# Side-chain requirements of a minibinder for a TfoX N-terminal domain

The target was a TfoX N-terminal domain-containing protein from Bacteroidota, and the sequence used may represent only one domain of it.

Target sequence: MTAAETQFDAMAQALEGAEDVTRGKLFGHPSLQVKGKAFALRYHDELVFKLGRSRVDDLLATHPEAVRFDPSGKGRAMKDWLHVPLSLGVDWLAWAESARKFVHDHA

Starting binder, 85 residues: QNEEEKKEILYILLKEELKQILKDPEVRSRFKEVEKSEDDDEEVYMEILKIVYNEIKDPELRESMINKTFITIILKIIFDILDKL

Predicted complex (target, then binder):
């Protein structure tokens, strides 16, 4: 099991029981969803969070290893989604909860 | 071995079908309409995938597109083709 799978499962276990969070898929990749909308994604060996464009812009300024999520790889990056390598070592559960709240409030 | 060969053939056939679909300016116009909306980017991409899916006539190729392992690969192919047009 990869580090991303382990971390994704930990986030899912922490959130599924209390906050109307379910597992699903986005673009064929495992996701966590609230109100039927994805807020976190396991993309290969990395994690992707829907944090909203204002928060994404702020985090890109302070975390140079993160990028906007671009599932096509062709310069059509998604404005509200941050693609985060696990090497950043941030508080993943806190970021997942922030993403859940953003999606919940804007659904 | 035969499974990997079948996947490679299917990828080539799907790529060629997507080239033909995307040559149609009516299809590209529908993409522009979807992109003009203020919808979430993931919804834009899902709508583009639906448009392409509905244009595929070959039932075997349509079924291959439903396979979840191809979805981001299909997005890559679509936008690579669009960039060259």
């Amino acid at each position: 099991m990869t580090a991303a799978e382990t971390q994704f499962d930990a986030m899912a276990q922490a959130l599924e029981g209390a906050e109307d969070v379910t597992r699903g898929k986005l673009f064929g990749h495992p996701s966590l969803q609230v109100k039927g909308k994805a807020f976190a994604l396991r993309y290969h060996d990395e994690l992707v969070f829907k944090l909203g464009r204002s928060r994404v812009d702020d985090l890109l300024a302070t975390h140079p290893e993160a990028v906007r999520f671009d599932p096509s790889g062709k310069g059509r990056a998604m404005k509200d989604w941050l693609h985060v390598p696990l090497s950043l070592g941030v508080d993943w559960l806190a970021w997942a909860e922030s993403a859940r709240k953003f999606v919940h409030d804007h659904a | 071995q035969n499974e990997e060969e079948k996947k490679e053939i299917l990828y080539i056939l799907l790529k060629e079908e997507l080239k033909q679909i995307l040559k149609d300016p009516e299809v590209r116009s529908r993409f522009k309409e979807v992109e003009k909306s203020e919808d979430d980017d993931e919804e834009v991409y899902m709508e583009i995938l639906k448009i392409v899916y509905n244009e595929i006539k070959d039932p075997e190729l349509r079924e291959s597109m439903i396979n979840k392992t191809f979805i981001t690969i299909i997005l890559k192919i679509i936008f690579d083709i669009l960039d060259k047009l």

The binding site combined strand residues of the target, including L26, K37, K50 and W81, with loops carrying F27 and G28 and the stretch from P71 to D80. The binder faced it mainly with helices 3 and 5. All structures and judgments of binding here came from computation, and none from experiment. Each variant was built on, and compared with, the best design so far, called the baseline.

## Helices 3 and 5 against the target loops

The first variant was D41E/K68L. Binder D41 lay against target M78 and held target K79 through a salt bridge and a backbone hydrogen bond, while binder K68 rested on target G28. The pair was expected to reduce affinity and was not kept. E41 paired with target R76 instead of K79, L68 only grazed G28, and binder D40 lost its salt bridge to target K50. The longer acid may have displaced this polar network, although the leucine could also have contributed.

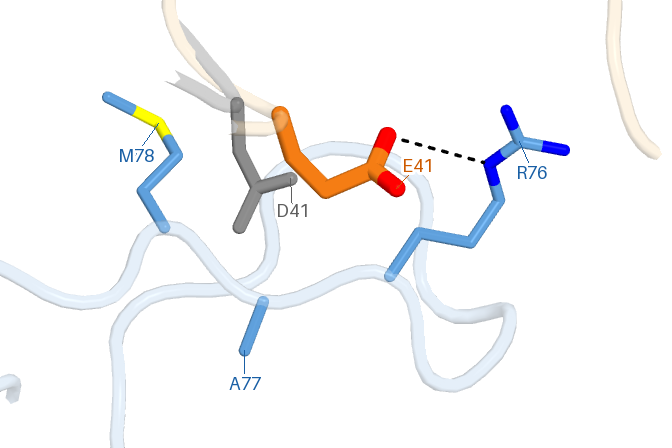
D41E beside target R76, A77 and M78, with the old binder overlaid on the new pose, the old side chain gray, the new one orange and target residues blue. These views use one predicted model apiece and draw its polar contacts as dashes; the text follows the consensus of the predictions, so the two can differ.

In Y45H/I71G, both original residues touched target F27. Binder Y45 also met target P71, R76 and M78 and hydrogen-bonded to the R76 backbone. This variant was predicted to bind more tightly and became the baseline. H45 preserved the tyrosine's contacts, and G71 made little contact itself. Its neighbour, binder T72, gained a backbone-to-backbone hydrogen bond with F27 and packed against target H29 and P71. Removing the isoleucine side chain plausibly let the two backbones approach, but neither edit was tested alone.

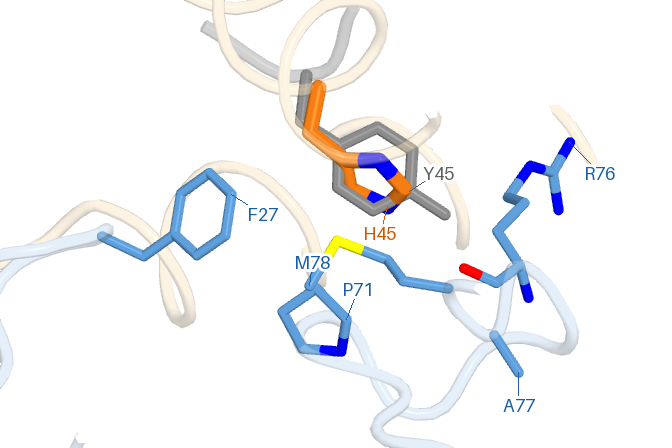
Y45H among target F27, P71, R76, A77 and M78.

D41V/M46A replaced the aspartate that held target K79 and the methionine that lay on target F27. It was expected to hurt binding greatly, and no reliable complex was modelled. Valine cannot form a salt bridge and alanine offers little surface to an aromatic ring, so either loss could have been responsible.

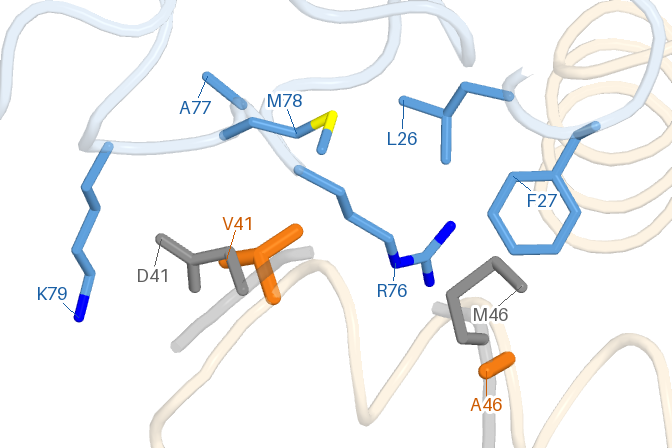
D41V and M46A with target L26, F27, R76, A77, M78 and K79.

Next came D39S/K76E. In the baseline, binder D39 formed a salt bridge with target R53, and binder K76 lay against target S72 and K74. Together the edits were expected to enhance affinity, so both joined Y45H/I71G in the baseline. S39 made no lasting contact, and E76 touched only S72. Elsewhere, binder E42 and M46 gained packing on target K50 and L26, respectively, while binder H45 stopped packing on target R76. Removing a positive charge beside target K74 may have relieved repulsion, though the serine's share was unknown.

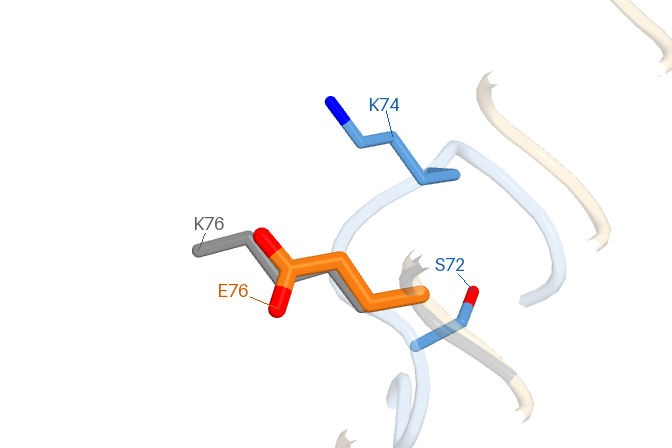
K76E next to target S72 and K74.

## The margins of the site and helix 5

E16K/L82I altered binder residues in helices 1 and 5, neither in steady contact with the target. Predicted binding was essentially unchanged, and the baseline stood. K16 remained out of contact and I82 merely brushed target R76, which probably explained the lack of effect.

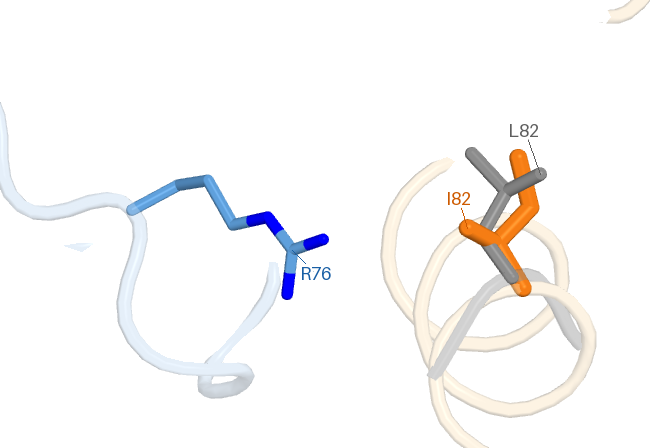
L82I near target R76.

K36D/E43D combined a charge reversal at binder K36, which had no stable target partner, with a shortening of binder E43, which paired with target K37. The edits were expected neither to help nor to hurt, and were not retained. D36 stayed clear of the target and D43 kept the salt bridge, suggesting that either acid could reach the lysine.

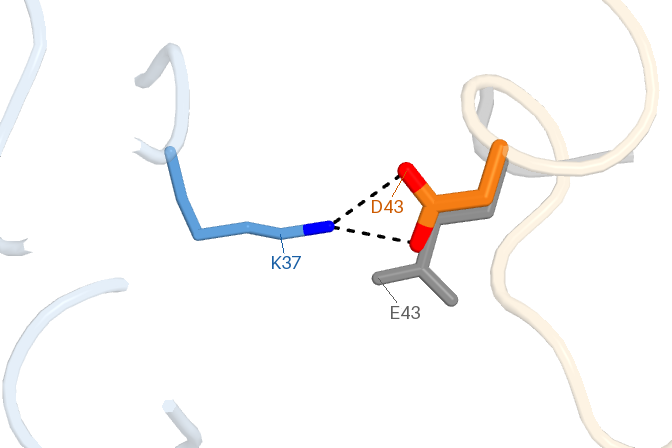
E43D with target K37.

In G71L/E76Q, the binder glycine had only skimmed target F27, and the glutamate had rested on target S72. The variant was predicted to bind much more weakly. L71 packed on F27 and Q76 reached target K74 as well as S72, but binder T72 lost its backbone hydrogen bond with F27, and binder H45 left target P71. The leucine probably held the backbones apart, so that added side-chain contact came at the expense of a close fit. Losing the negative charge at binder position 76 may have compounded this.

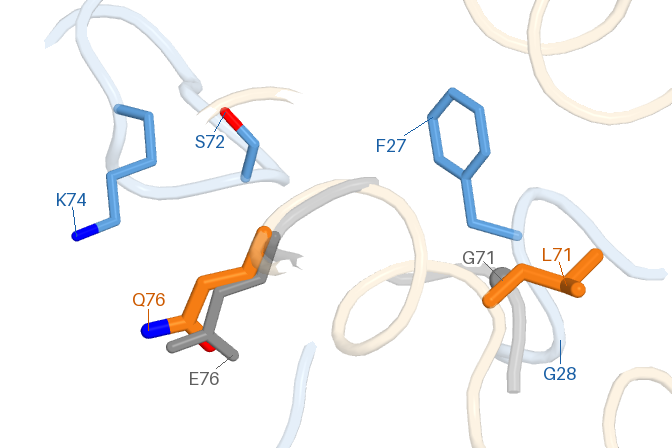
G71L and E76Q with target F27, G28, S72 and K74.

L13Q/E43D again shortened the partner of target K37, this time alongside an edit to binder L13, which made no lasting target contact. Affinity was expected to stay about the same, and the baseline was kept. Q13 found no partner, D43 retained its salt bridge, and binder D40 also paired with K37. The additional ion pair brought no evident benefit.

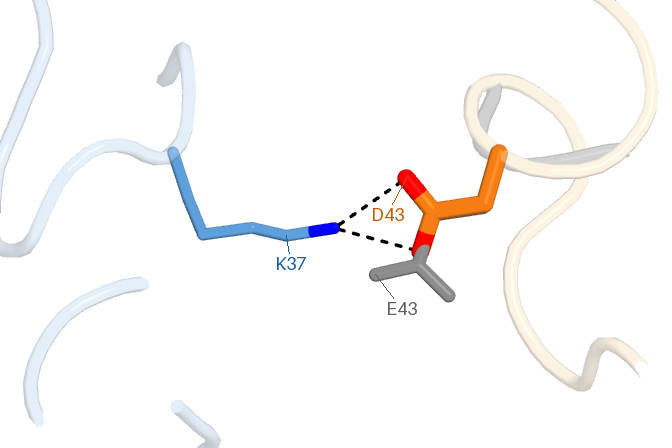
E43D alongside target K37.

E38D/L82I changed a binder loop residue and one near the end of helix 5, neither steadily touching the target. It was predicted to bind about as tightly as the baseline and was set aside. D38 made no stable contact and I82 again just reached target R76, consistent with both being peripheral.

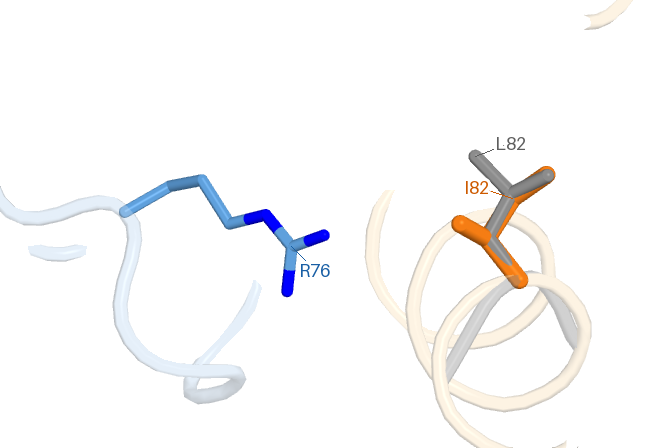
L82I beside target R76.

## The acidic patch and the target S72–R76 loop

D41T/F79R edited both contact helices. Binder D41 engaged target M78 and K79, while binder F79 lay across target S72, K74 and R76. A large reduction in affinity was expected, and the complex could not be modelled with confidence. Threonine lacked the charge to pair with K79, and arginine would have brought a positive charge to an already basic loop. Either could have accounted for the result.

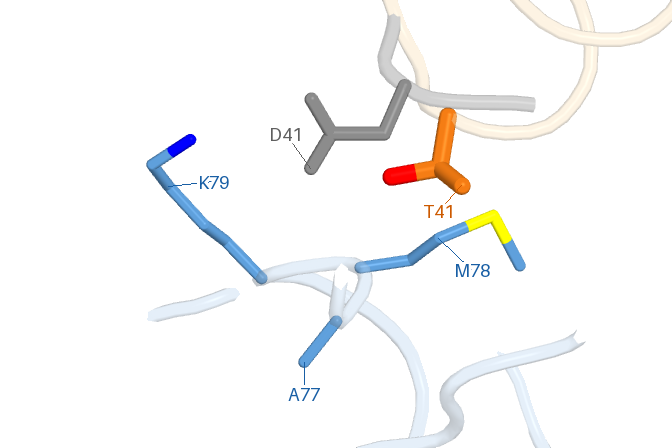
D41T, overlaid on the baseline pose, with target A77, M78 and K79.

Neither binder residue edited in E38D/I66V, one in a loop and the other in helix 4, had a consistent target contact. No appreciable change in binding was predicted, leaving the baseline in place. The replacements also stayed off the interface, and were presumably conservative enough to preserve the fold.

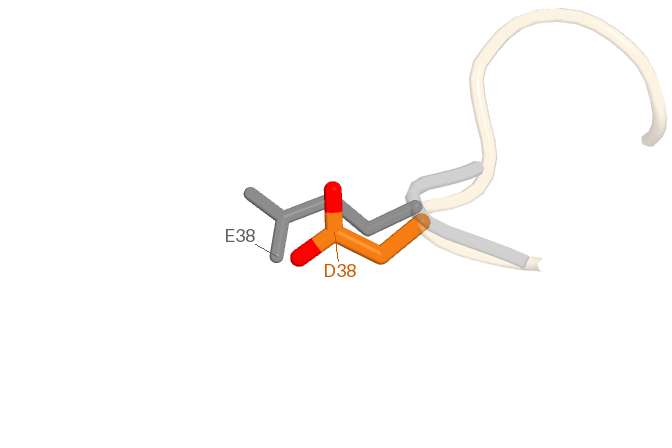
E38D, with no target residue close enough to be drawn.

E42L/F79A removed the binder phenylalanine from the target S72–R76 loop and replaced binder E42. That glutamate packed among target K50, M78 and W81, with a salt bridge to K50 and a hydrogen bond to W81. The combination was expected to hurt severely, and it yielded no dependable pose. Leucine could supply packing but neither polar bond, and alanine could not cover the loop as a ring did. The two effects could not be separated.

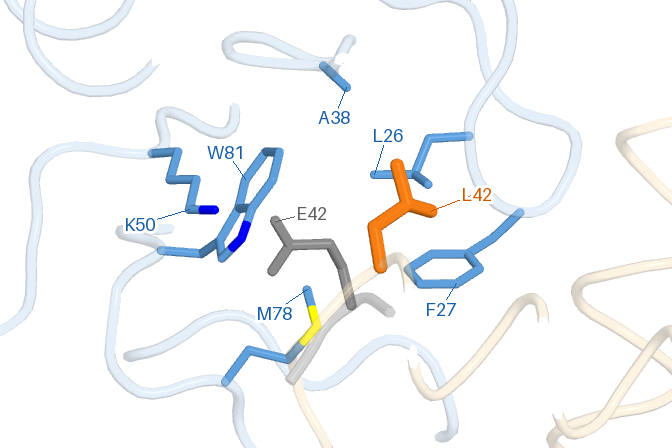
E42L, superposed on the baseline pose, with target L26, F27, A38, K50, M78 and W81.

E43Y/H45R changed the partner of target K37 together with the histidine that sat among target F27, P71 and M78 and bonded to the target R76 backbone. Much weaker binding was predicted, with no trustworthy placement of the binder. Tyrosine would have forfeited the salt bridge that both acids maintained. Arginine would have put a long, positive side chain near R76, in a space previously filled by a ring.

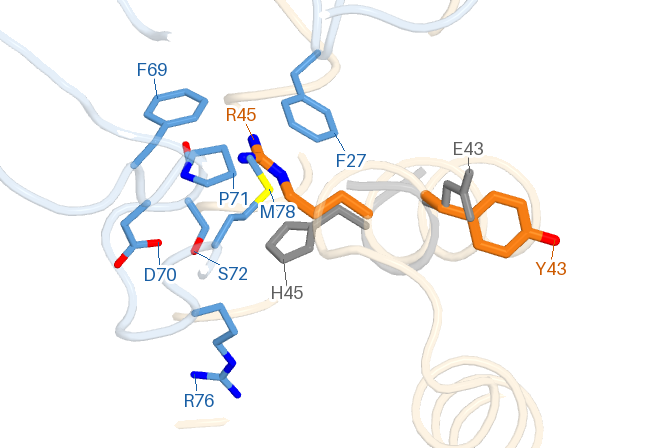
E43Y and H45R, overlaid on the baseline pose, with target F27, F69, D70, P71, S72, R76 and M78.

D41L/F79D exchanged chemistries, making the partner of target K79 hydrophobic and the ring on target S72, K74 and R76 acidic. This was expected to reduce affinity sharply, and the model gave no convincing complex. An aspartate might seem suited to the basic loop, but any attraction apparently failed to offset the loss of the ring, of the D41 bonds, or of both.

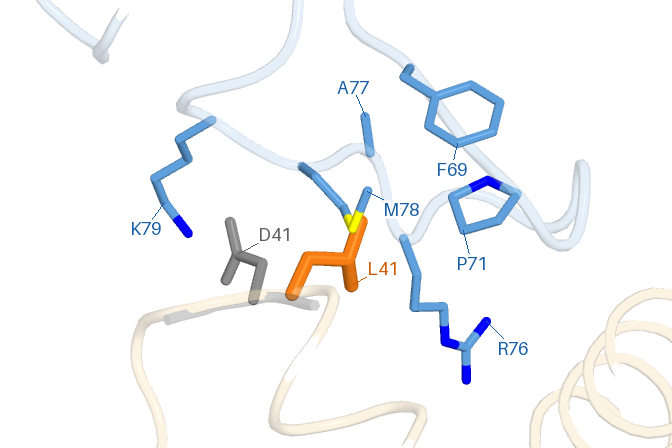
D41L, superposed on the baseline pose, with target F69, P71, R76, A77, M78 and K79.

## Around target F27, K50 and R76

M46F/G71S enlarged binder M46, which packed on target L26 and F27, and binder G71, which lightly touched F27. The variant was predicted to bind far more weakly, and its position on the target was unresolved. A rigid ring may have fitted less well than flexible methionine, or even serine may have crowded the backbone approach at binder position 71.

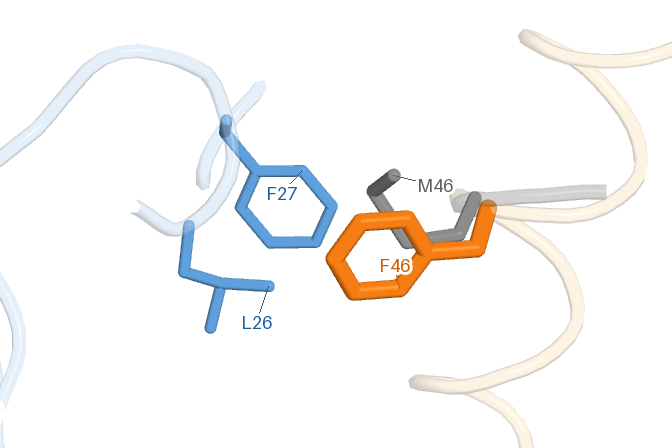
M46F, overlaid on the baseline pose, with target L26 and F27.

In D40E/G71Y, the glycine beside target F27 was edited with binder D40, which paired with target K50 and lay close to the like charge of target D80. The pair was expected to hurt considerably. E40 kept both relationships and Y71 packed on F27, but the backbone hydrogen bond from binder T72 disappeared, as it had with leucine at position 71. Binder E42 and M46 also lost packing on target K50 and L26. The recurrence pointed to bulk at position 71 as the likelier cause.

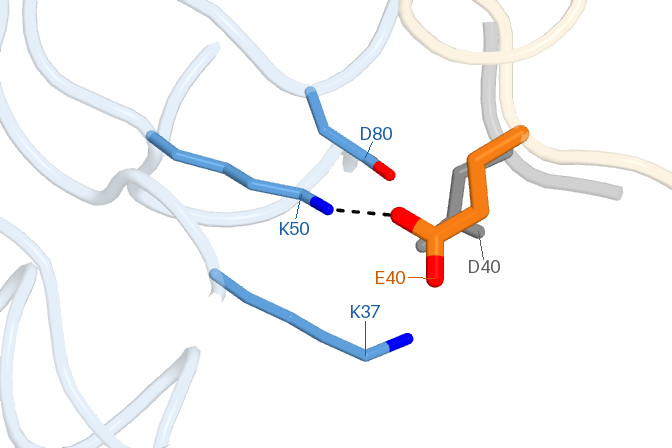
D40E with target K37, K50 and D80.

D41V/F79Q again replaced the aspartate bound to target K79 and the phenylalanine spanning target S72, K74 and R76. Predicted affinity fell steeply, and no credible pose emerged. Valine could not reproduce the side-chain bonds of the acid, and glutamine probably offered the loop too little nonpolar surface. With both changed, neither could be singled out.

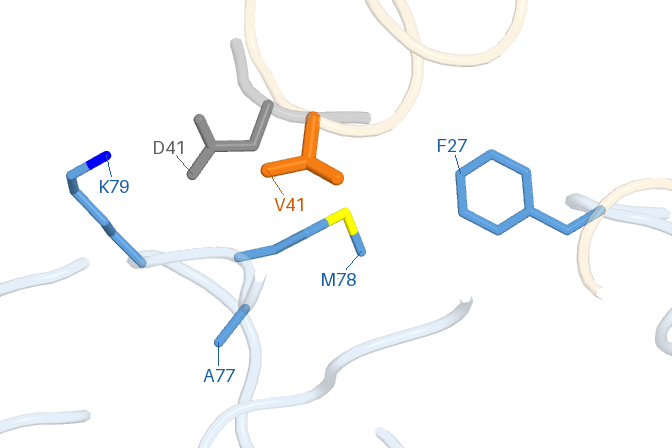
D41V, superposed on the baseline pose, with target F27, A77, M78 and K79.

K68M/L75H involved binder K68, by then only marginally touching target G28, and binder L75, which nestled against target F27, P71 and S72. These edits were expected to reduce affinity greatly, and the binder could not be placed reliably. Because the lysine made so little contact, a polar histidine in the leucine's largely hydrophobic niche was the more plausible explanation.

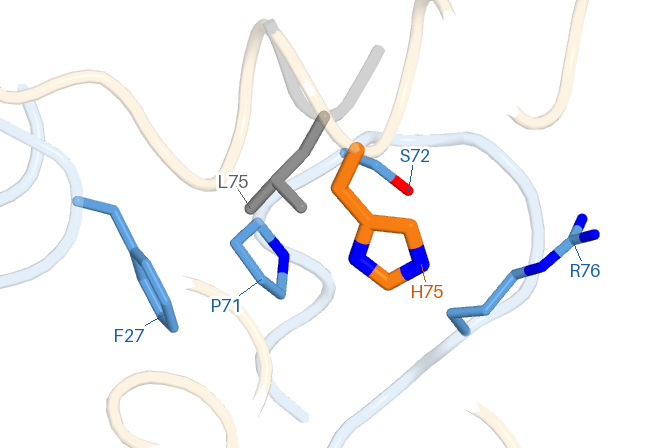
L75H, overlaid on the baseline pose, with target F27, P71, S72 and R76.

F79N/D83Q changed neighbouring turns of helix 5, where binder F79 covered target S72, K74 and R76, and binder D83 formed a salt bridge with R76. Far weaker binding was predicted, again without a well-defined complex. The neutral amides would have removed both the aromatic packing and the ion pair, probably leaving this end of the helix poorly anchored.

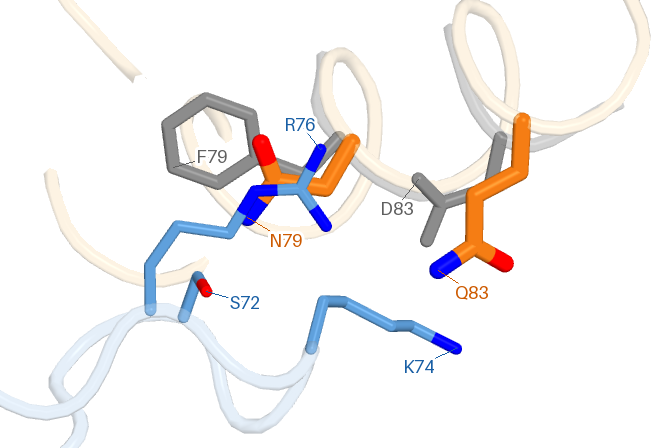
F79N and D83Q, superposed on the baseline pose, with target S72, K74 and R76.

## The interface as a whole

The best design carried D39S/Y45H/I71G/K76E. It was predicted to bind much more tightly than the starting binder, and its interface was modelled with confidence.

Final binder: QNEEEKKEILYILLKEELKQILKDPEVRSRFKEVEKSESDDEEVHMEILKIVYNEIKDPELRESMINKTFGTIILEIIFDILDKL

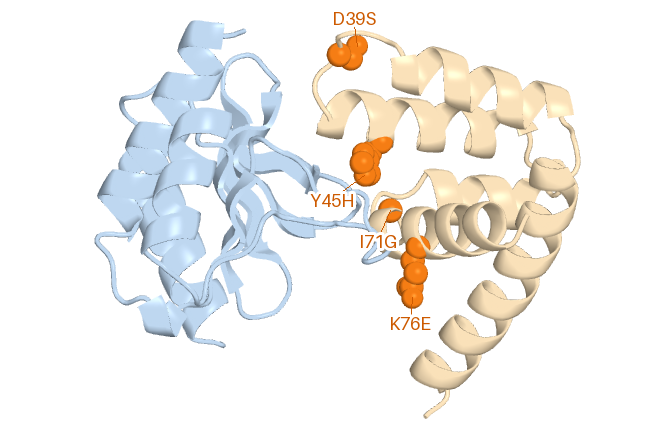
The final complex, with the target pale blue, the binder pale orange and side chains that differ from the start shown as orange spheres.

Because edits always came in pairs, the preferences at single positions remained inferences. The predictions favored a hydrophobic centre around target F27, with binder M46, L75 and a ring at position 45, histidine in the best design. They also favored glycine at binder position 71, apparently leaving room for binder T72 to bond to the F27 backbone.

Around this centre, the predictions favored acids facing the target's basic residues: binder D40 and E42 at target K50, D41 at target K79, either acid at position 43 for target K37, and D80 and D83 at target K74 and R76. Binder F79 supplied aromatic cover for the target S72–R76 loop, with glutamate nearby at binder position 76. The tested edits at binder positions 13, 16, 36, 38, 66 and 82 made little predicted difference. The changes to avoid, by these predictions, were added bulk at binder position 71, replacement of D41, E42, M46, L75 or F79, and new positive charge near target K74 and R76.